Target, an autophagy-related protein: MAKSSFKLEHPLERRQAEADRIREKYPDRIPIIVEKAERSDIPDIDKKKYLVPADLTVGQFVYVVRKRIKLSAEKAIFVFVKNTLPPTAALMSAIYEENKDKDGFLYMTCSGENTFGSPLL

Starting design, a 94-residue minibinder: EDEDEDEDEDEEDEDGWVRIAPLPLTRPFRLINEIDAIAAKHGFIFVPYDLFNDNGLPVFAVVGNADEDSEEGQEALREIRRLYREARREFRKQ

Predicted structure:
Amino acid sequence: MAKSSFKLEHPLERRQAEADRIREKYPDRIPIIVEKAERSDIPDIDKKKYLVPADLTVGQFVYVVRKRIKLSAEKAIFVFVKNTLPPTAALMSAIYEENKDKDGFLYMTCSGENTFGSPLL
Amino acid sequence: EDEDEDEDEDEEDEDGWVRIAPLPLTRPFRLINEIDAIAAKHGFIFVPYDLFNDNGLPVFAVVGNADEDSEEGQEALREIRRLYREARREFRKQ
């Protein structure tokens, strides 16, 4: 797995301290680091650090990401966790508990390409 | 989601964190959850490309190890397409 640029830019100790701080400040939110996949043509994501309501679903989060980057209606976006597409109906809190990094953040990768199947139009 | 509740918009924290506003689980999103359940039952992974765009075209991908050529698999895909079209219609009403 290619390393997160956020992880490369920030030492583990600092990431852990930030996660601890932000979880204390916003205990009802899920802290997520969202990054664009290396070869994706989607617009750049201007902010990497997100706090989402614990009861938001993956599908709702994808909707929010699309709106934020203003992706054209004909363009796809896929949001991966550990190279896997999470179930659309899953709660972000459940995804977090199963997939959080040792630093306390949930890492997600956005891509405009589906490497696992073909679109049904 | 209610227009009068738009006051809970996303905010950017001074710390560089974006706080995502609460988003109600309205009927279009609940229909997507039903699709996900059907897909999981048959070994498909439902991935909507453009969940609720205004152009009316359903764009989604189904991935997984399910036998797409089986009679049961094809029936599941037909139901998924039907529900997706309804979810898009419901979203437009909002």
């Amino acid at each position: 797995m290619a390393k997160s640029s956020f992880k490369l830019e920030h030492p583990l100790e600092r990431r852990q301290a930030e996660a601890d701080r932000i979880r204390e400040k916003y205990p009802d939110r899920i802290p997520i680091i969202v990054e664009k996949a290396e070869r994706s043509d989607i617009p750049d994501i201007d902010k990497k650090k997100y706090l989402v309501p614990a009861d938001l679903t993956v599908g709702q989060f994808v909707y929010v990401v699309r709106k934020r980057i203003k992706l054209s209606a004909e363009k796809a976006i896929f949001v991966f966790v550990k190279n896997t597409l999470p179930p659309t109906a899953a709660l972000m809190s459940a995804i977090y508990e199963e997939n959080k990094d040792k630093d306390g953040f949930l890492y997600m990768t956005c891509s405009g390409e589906n490497t696992f199947g073909s679109p049904l139009l | 989601e209610d227009e009068d509740e738009d006051e809970d918009e996303d905010e950017e924290d001074e710390d560089g964190w974006v706080r995502i506003a609460p988003l109600p689980l309205t009927r279009p999103f609940r229909l997507i959850n039903e699709i996900d359940a059907i897909a999981a039952k048959h070994g498909f992974i439902f991935v909507p490309y453009d969940l609720f765009n205004d152009n009316g075209l359903p764009v989604f991908a189904v991935v997984g190890n399910a036998d797409e050529d089986s009679e049961e698999g094809q029936e599941a895909l037909r139901e998924i397409r039907r529900l997706y079209r309804e979810a898009r219609r419901e979203f437009r009403k909002q």

All structures and binding effects described here were computed, and none was measured.

In the starting complex, binder residues 17 to 20 ran alongside a target strand, sharing backbone hydrogen bonds with its Lys49 and Leu51. Binder Trp17 lay among target Ile22, Pro31, Leu51 and Phe105, and binder Ile20 against target Tyr50, Val52, Pro53 and Val64. The binder's acidic N-terminal stretch met target Arg21, Lys47 and Arg68, while its folded body covered the surface around target Tyr63, Phe78 and Thr88.

All mutations were in the binder. Each candidate was built from and compared with the reference, the best design up to that point.

## Candidate 1: positions 19, 24, 33 and 36

Isoleucine in place of Arg19, serine in place of Pro24, tryptophan in place of Asn33 and isoleucine in place of Asp36 were predicted to impair binding severely. Arg19 had rested on target Tyr26 and Leu51, and Asp36 had hydrogen-bonded to the target backbone at Thr88 and Ala89, which an isoleucine side chain cannot do. The candidate could not be placed reliably, so the cause remained unresolved.

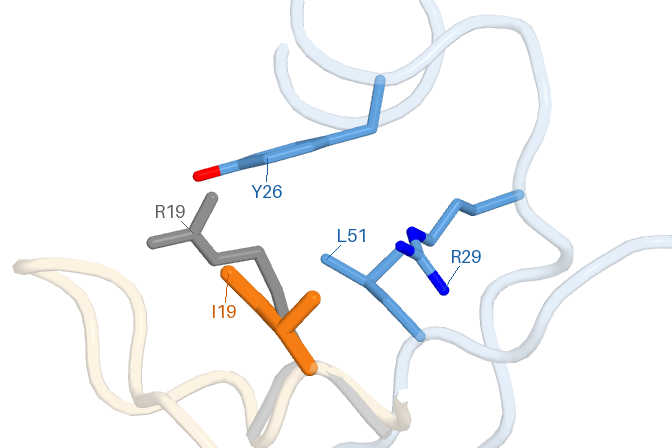
Isoleucine (orange) in place of Arg19 (gray), with target Tyr26, Arg29 and Leu51 (blue). Here and below, any dashes link polar atoms that lie close in one sampled model; only those that persist from model to model count as bonds in the text.

## Candidate 2: position 18

Isoleucine in place of Val18 left predicted binding about the same and was not kept. Both residues touched target Lys47, Tyr50 and Arg68 and maintained the strand pairing, so the extra methyl group apparently added little.

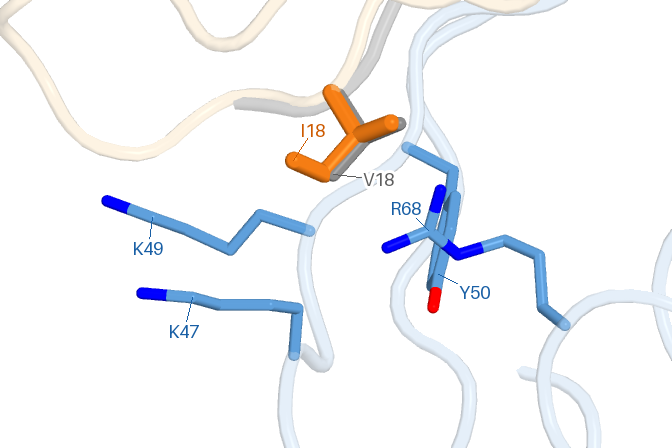
Isoleucine in place of Val18, with target Lys47, Tyr50 and Arg68.

## Candidate 3: positions 13, 23, 46 and 49

Glutamate in place of Asp13, isoleucine in place of both Leu23 and Phe46, and arginine in place of Tyr49 were predicted to impair binding. Positions 13 and 23 kept their partners, but position 46 lost its backbone hydrogen bond to target Thr88. Arg49 gained a backbone bond to target Arg66 while giving up tyrosine's packing against target Phe78. Either loss could have contributed.

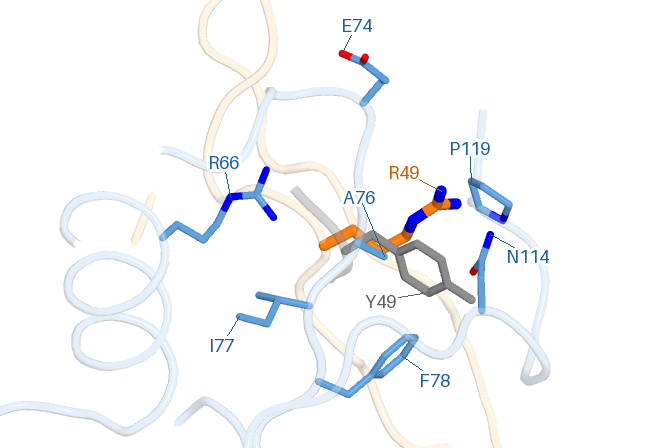
Arginine in place of Tyr49, near target Arg66, Ala76 and Phe78.

## Candidate 4: position 47

Glycine in place of Val47, in the third strand, made no clear difference to predicted binding and was set aside. Packing against target Phe78 and Leu85 disappeared, while binder Asn55 reached target Glu74. The valine's hydrophobic contact thus seemed dispensable or readily offset.

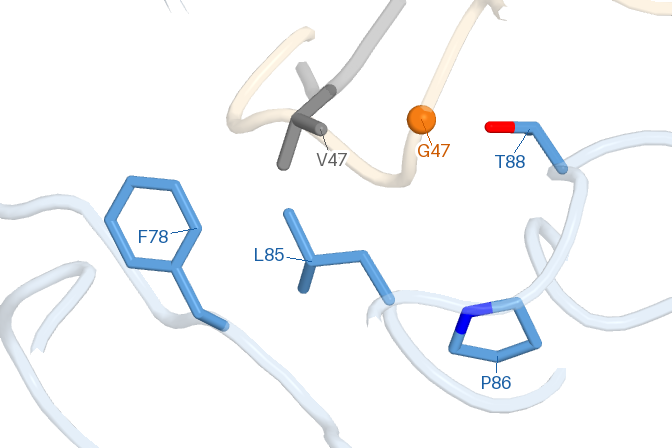
Glycine in place of Val47, with target Phe78, Leu85 and Thr88.

## Candidate 5: positions 17, 24, 36 and 61

Tyrosine in place of both Trp17 and Asp36, leucine in place of Pro24 and glutamate in place of Ala61 were predicted to impair binding greatly. No dependable model of the complex emerged. Trp17 had filled a largely hydrophobic pocket and hydrogen-bonded to target Glu18. A smaller ring may fill that space poorly, although the other mutations could also be responsible.

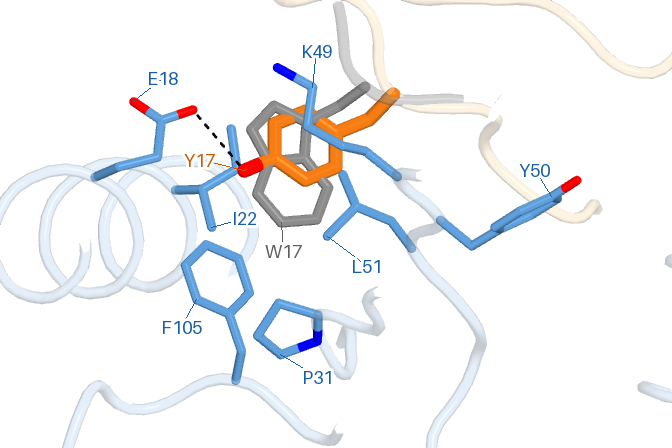
Tyrosine in place of Trp17, with target Glu18, Ile22, Leu51 and Phe105.

## Candidate 6: position 24

On its own, leucine in place of Pro24 was predicted to impair binding. The backbone hydrogen bond to target Gln60 survived, so the contacts did not explain the result. Proline's rigid ring may have helped hold this loop in shape.

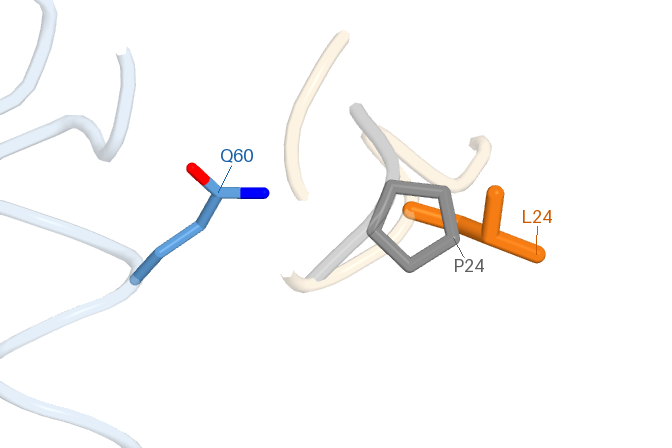
Leucine in place of Pro24, beside target Gln60.

## Candidate 7: positions 12, 20, 25 and 61

Tryptophan in place of Glu12, aspartate in place of Ile20, threonine in place of Leu25 and methionine in place of Ala61 were predicted to impair binding sharply. The new contacts were too uncertain to assign. Plausible causes included a charge at Ile20's hydrophobic site and removal of Glu12's salt bridge to target Arg68.

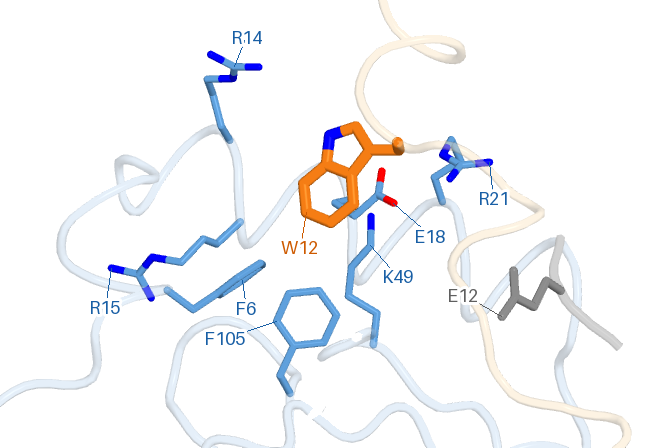
Tryptophan in place of Glu12, superposed on the reference pose, near target Arg14, Glu18 and Arg21.

## Candidate 8: position 18

With methionine in place of Val18, predicted binding was essentially unchanged, and the starting design remained the reference. Methionine kept the strand pairing and the contact with target Tyr50 but no longer lay against target Lys47 or Arg68. Backbone bonding appeared to matter more here than side-chain shape.

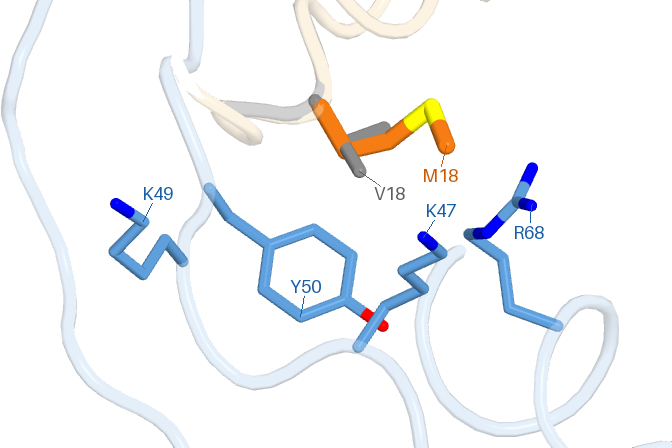
Methionine in place of Val18, with target Lys47, Tyr50 and Arg68.

## Candidate 9: positions 18, 19, 52 and 91

Glutamate in place of Val18, tyrosine in place of Arg19, proline in place of Phe52 and leucine in place of Phe91 were predicted to impair binding. The glutamate formed a salt bridge with target Arg68, and the tyrosine hydrogen-bonded to target Arg29. However, position 19 left target Leu51 and position 52 left target Tyr63, and this lost packing may have outweighed the polar gains.

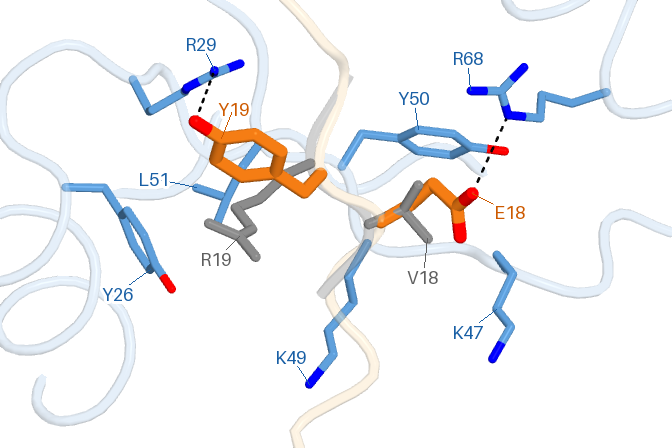
Glutamate in place of Val18 and tyrosine in place of Arg19, with target Tyr26, Arg29 and Arg68.

## Candidate 10: position 40

Arginine in place of Ala40, in the first helix, was predicted to improve binding, and this candidate became the reference. Alanine had made no lasting contact, whereas arginine lay against target Pro87 and hydrogen-bonded to the backbone of target Leu85 and Pro86. Its long, donor-rich side chain probably suited the carbonyls of that loop. Nearby, binder Asn33 gained hydrogen bonds to target Thr88 and Ala89, while binder Asp36 lost its bond to the latter.

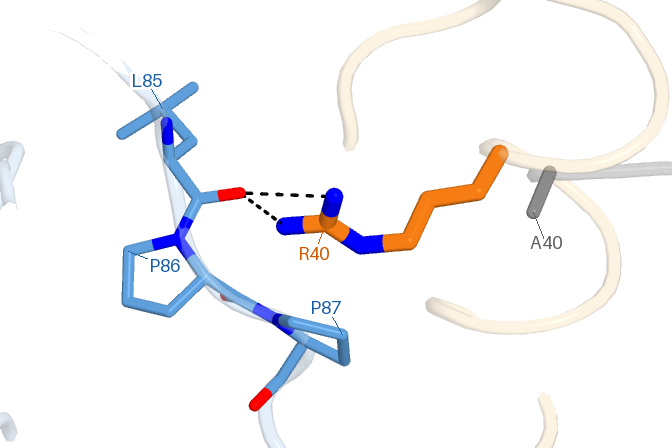
Arginine in place of Ala40, with target Leu85, Pro86 and Pro87 and the earlier binder superposed on the new pose.

## Candidate 11: positions 18, 23, 49 and 52

Isoleucine in place of Val18, methionine in place of Leu23, glycine in place of Tyr49 and glutamate in place of Phe52 were together predicted to improve binding, and all were carried forward. Phe52 had simply rested on target Tyr63; glutamate kept that contact, hydrogen-bonded to the tyrosine and formed a salt bridge with target Lys67. Met23 recovered a contact with target Leu56 lost in candidate 10, Gly49 shed packing against target residues 74 to 76, and Ile18 matched valine's contacts. The new polar bonds offered a plausible explanation, but their contribution was not isolated.

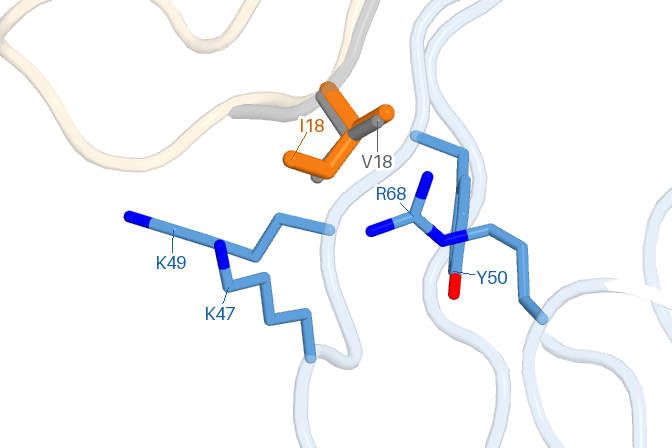
Isoleucine in place of Val18, with target Lys47, Tyr50 and Arg68.

## Candidate 12: positions 20, 23, 40 and 62

Glutamine in place of both Ile20 and Met23, tyrosine in place of Arg40 and asparagine in place of Val62 were predicted to impair binding. Position 20 lost target Tyr50, position 23 lost target Gln60 and Tyr63, and position 62 lost target Leu121. Tyr40 made neither of arginine's hydrogen bonds. Both the missing bonds and the polar amides at hydrophobic sites may have been costly.

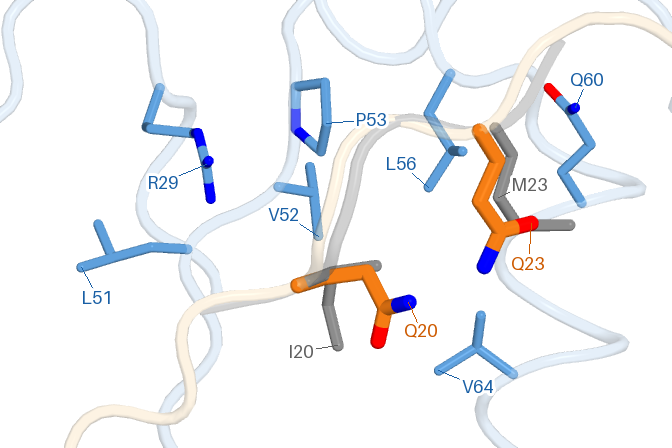
Glutamine in place of Ile20 and Met23, with target Val52, Leu56, Gln60 and Val64.

## Candidate 13: position 61

Methionine in place of Ala61, in the fourth strand, had little predicted effect and was not retained. The longer side chain reached target Phe78, which again suggested that packing there counted for little.

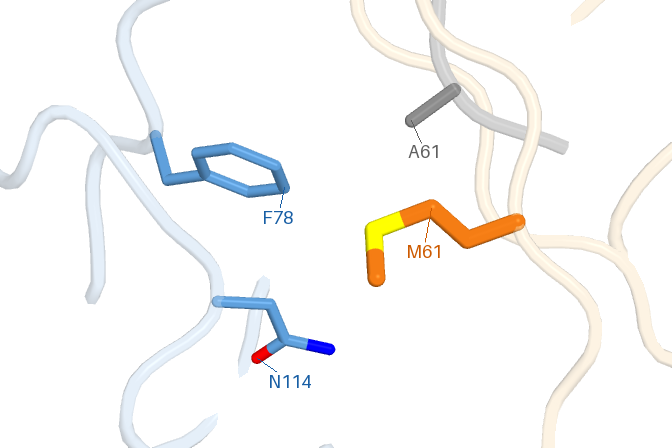
Methionine in place of Ala61, with target Phe78 and Asn114 and the reference superposed on the new pose.

## Candidate 14: positions 21, 42, 49 and 51

Lysine in place of Ala21, tyrosine in place of both His42 and Gly49, and asparagine in place of Leu51 were predicted to impair binding. Tyr49 returned to target residues 74 to 76, while the other new residues made little or no contact. Binder Glu52 lost its bonds to target Tyr63 and Lys67, perhaps because mutations in its loop had repositioned it.

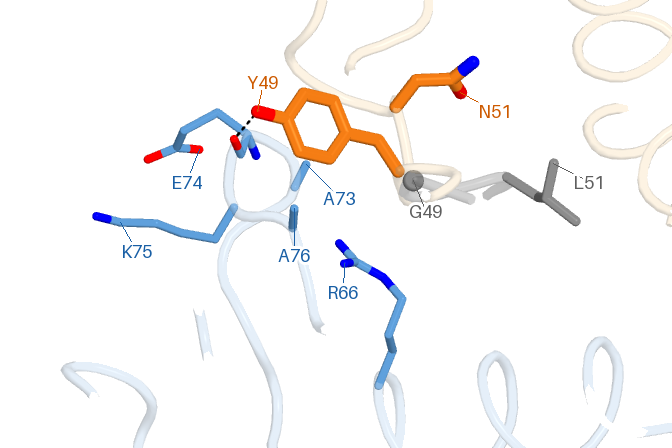
Tyrosine in place of Gly49 and asparagine in place of Leu51, with target Ala73, Glu74, Lys75 and Ala76.

## Candidate 15: position 10

Tyrosine in place of Asp10 was predicted to be roughly neutral, so the reference stood. A salt bridge to target Arg68 gave way to a hydrogen bond and packing with the same residue, apparently an even exchange.

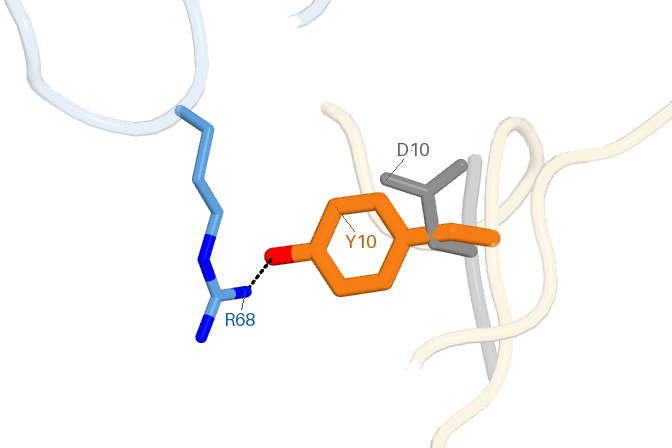
Tyrosine in place of Asp10, beside target Arg68.

## Candidate 16: position 47

Methionine in place of Val47 left predicted binding much as it was and was not adopted. Valine had touched only target Phe78, whereas methionine also reached target Ala76, Ile77, Glu113 and Leu120. As with glycine earlier, side-chain size seemed unimportant here.

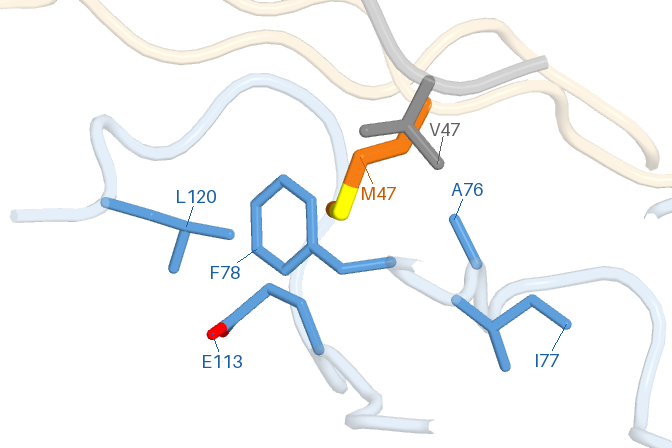
Methionine in place of Val47, with target Ile77, Phe78 and Leu120.

## Candidate 17: positions 16, 52, 62 and 81

Alanine in place of Gly16, tryptophan in place of Glu52, asparagine in place of Val62 and isoleucine in place of Arg81 were predicted to impair binding. Tryptophan still lay against target Tyr63 but lacked the hydrogen bond to it and the salt bridge to target Lys67. This fitted a preference for glutamate, although position 62 also lost contact with target Leu121.

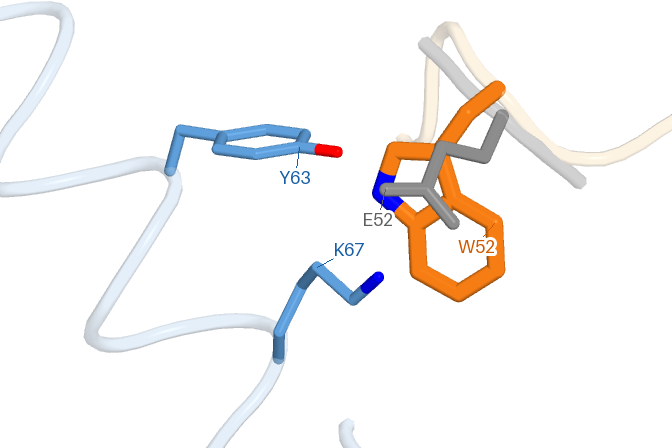
Tryptophan in place of Glu52, with target Tyr63 and Lys67.

## Candidate 18: position 62

Phenylalanine in place of Val62 did not appreciably alter predicted binding and was dropped. The contact with target Leu121 vanished, suggesting that this C-terminal residue contributed little.

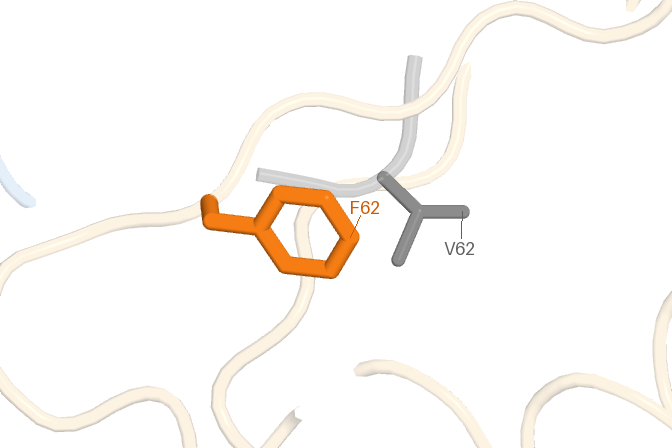
Phenylalanine in place of Val62, with the reference superposed on the new pose and no target residue near enough to draw.

## Candidate 19: position 16

With glutamine in place of Gly16, predicted binding stayed level, and the reference was retained. Both residues only grazed target Lys49. Binder Glu12 and Asp13 lost bonds to target Lys47 and Tyr26, respectively, so the same losses were unlikely to explain candidate 17 by themselves.

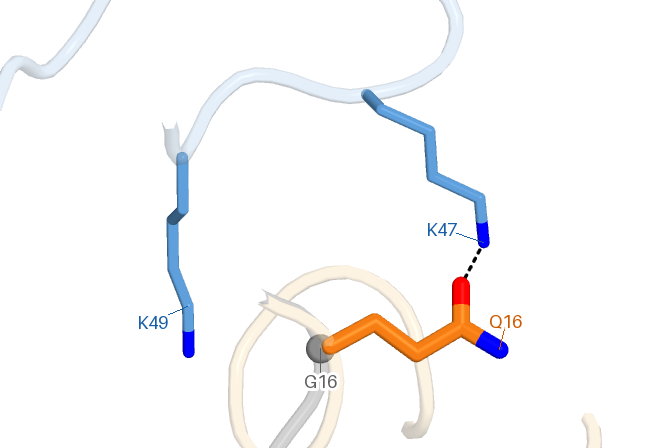
Glutamine in place of Gly16, near target Lys47 and Lys49.

## Final design and target preferences

Candidate 11 was the best design overall and was predicted to bind far better than the start. It carried Ile18, Met23, Arg40, Gly49 and Glu52.

Final sequence: EDEDEDEDEDEEDEDGWIRIAPMPLTRPFRLINEIDAIARKHGFIFVPGDLENDNGLPVFAVVGNADEDSEEGQEALREIRRLYREARREFRKQ

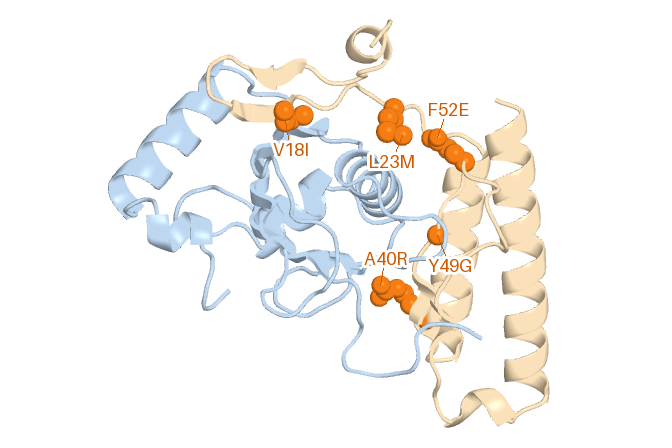
The final complex, with the target pale blue, the binder pale orange and the mutated side chains as orange spheres.

The predictions favored a binder strand paired with target Lys49 and Leu51, with a large aromatic residue at binder position 17 and an aliphatic one at 20, although these anchors were mutated only in combinations. Valine, isoleucine and methionine all served at 18. The clearest gain came from arginine at 40, a long hydrogen-bond donor facing the target backbone at Leu85 and Pro86, and proline was preferred to leucine at 24. Grouped mutations also pointed to glutamate at 52 facing target Tyr63 and Lys67, a flexible hydrophobic methionine at 23, and possibly glycine at 49.

The predictions disfavored combinations that shrank binder Trp17, made position 20 or 23 polar, or removed the bonds of binder Arg40 or Glu52. Extra hydrophobic bulk at binder positions 47, 61 and 62 brought no predicted benefit.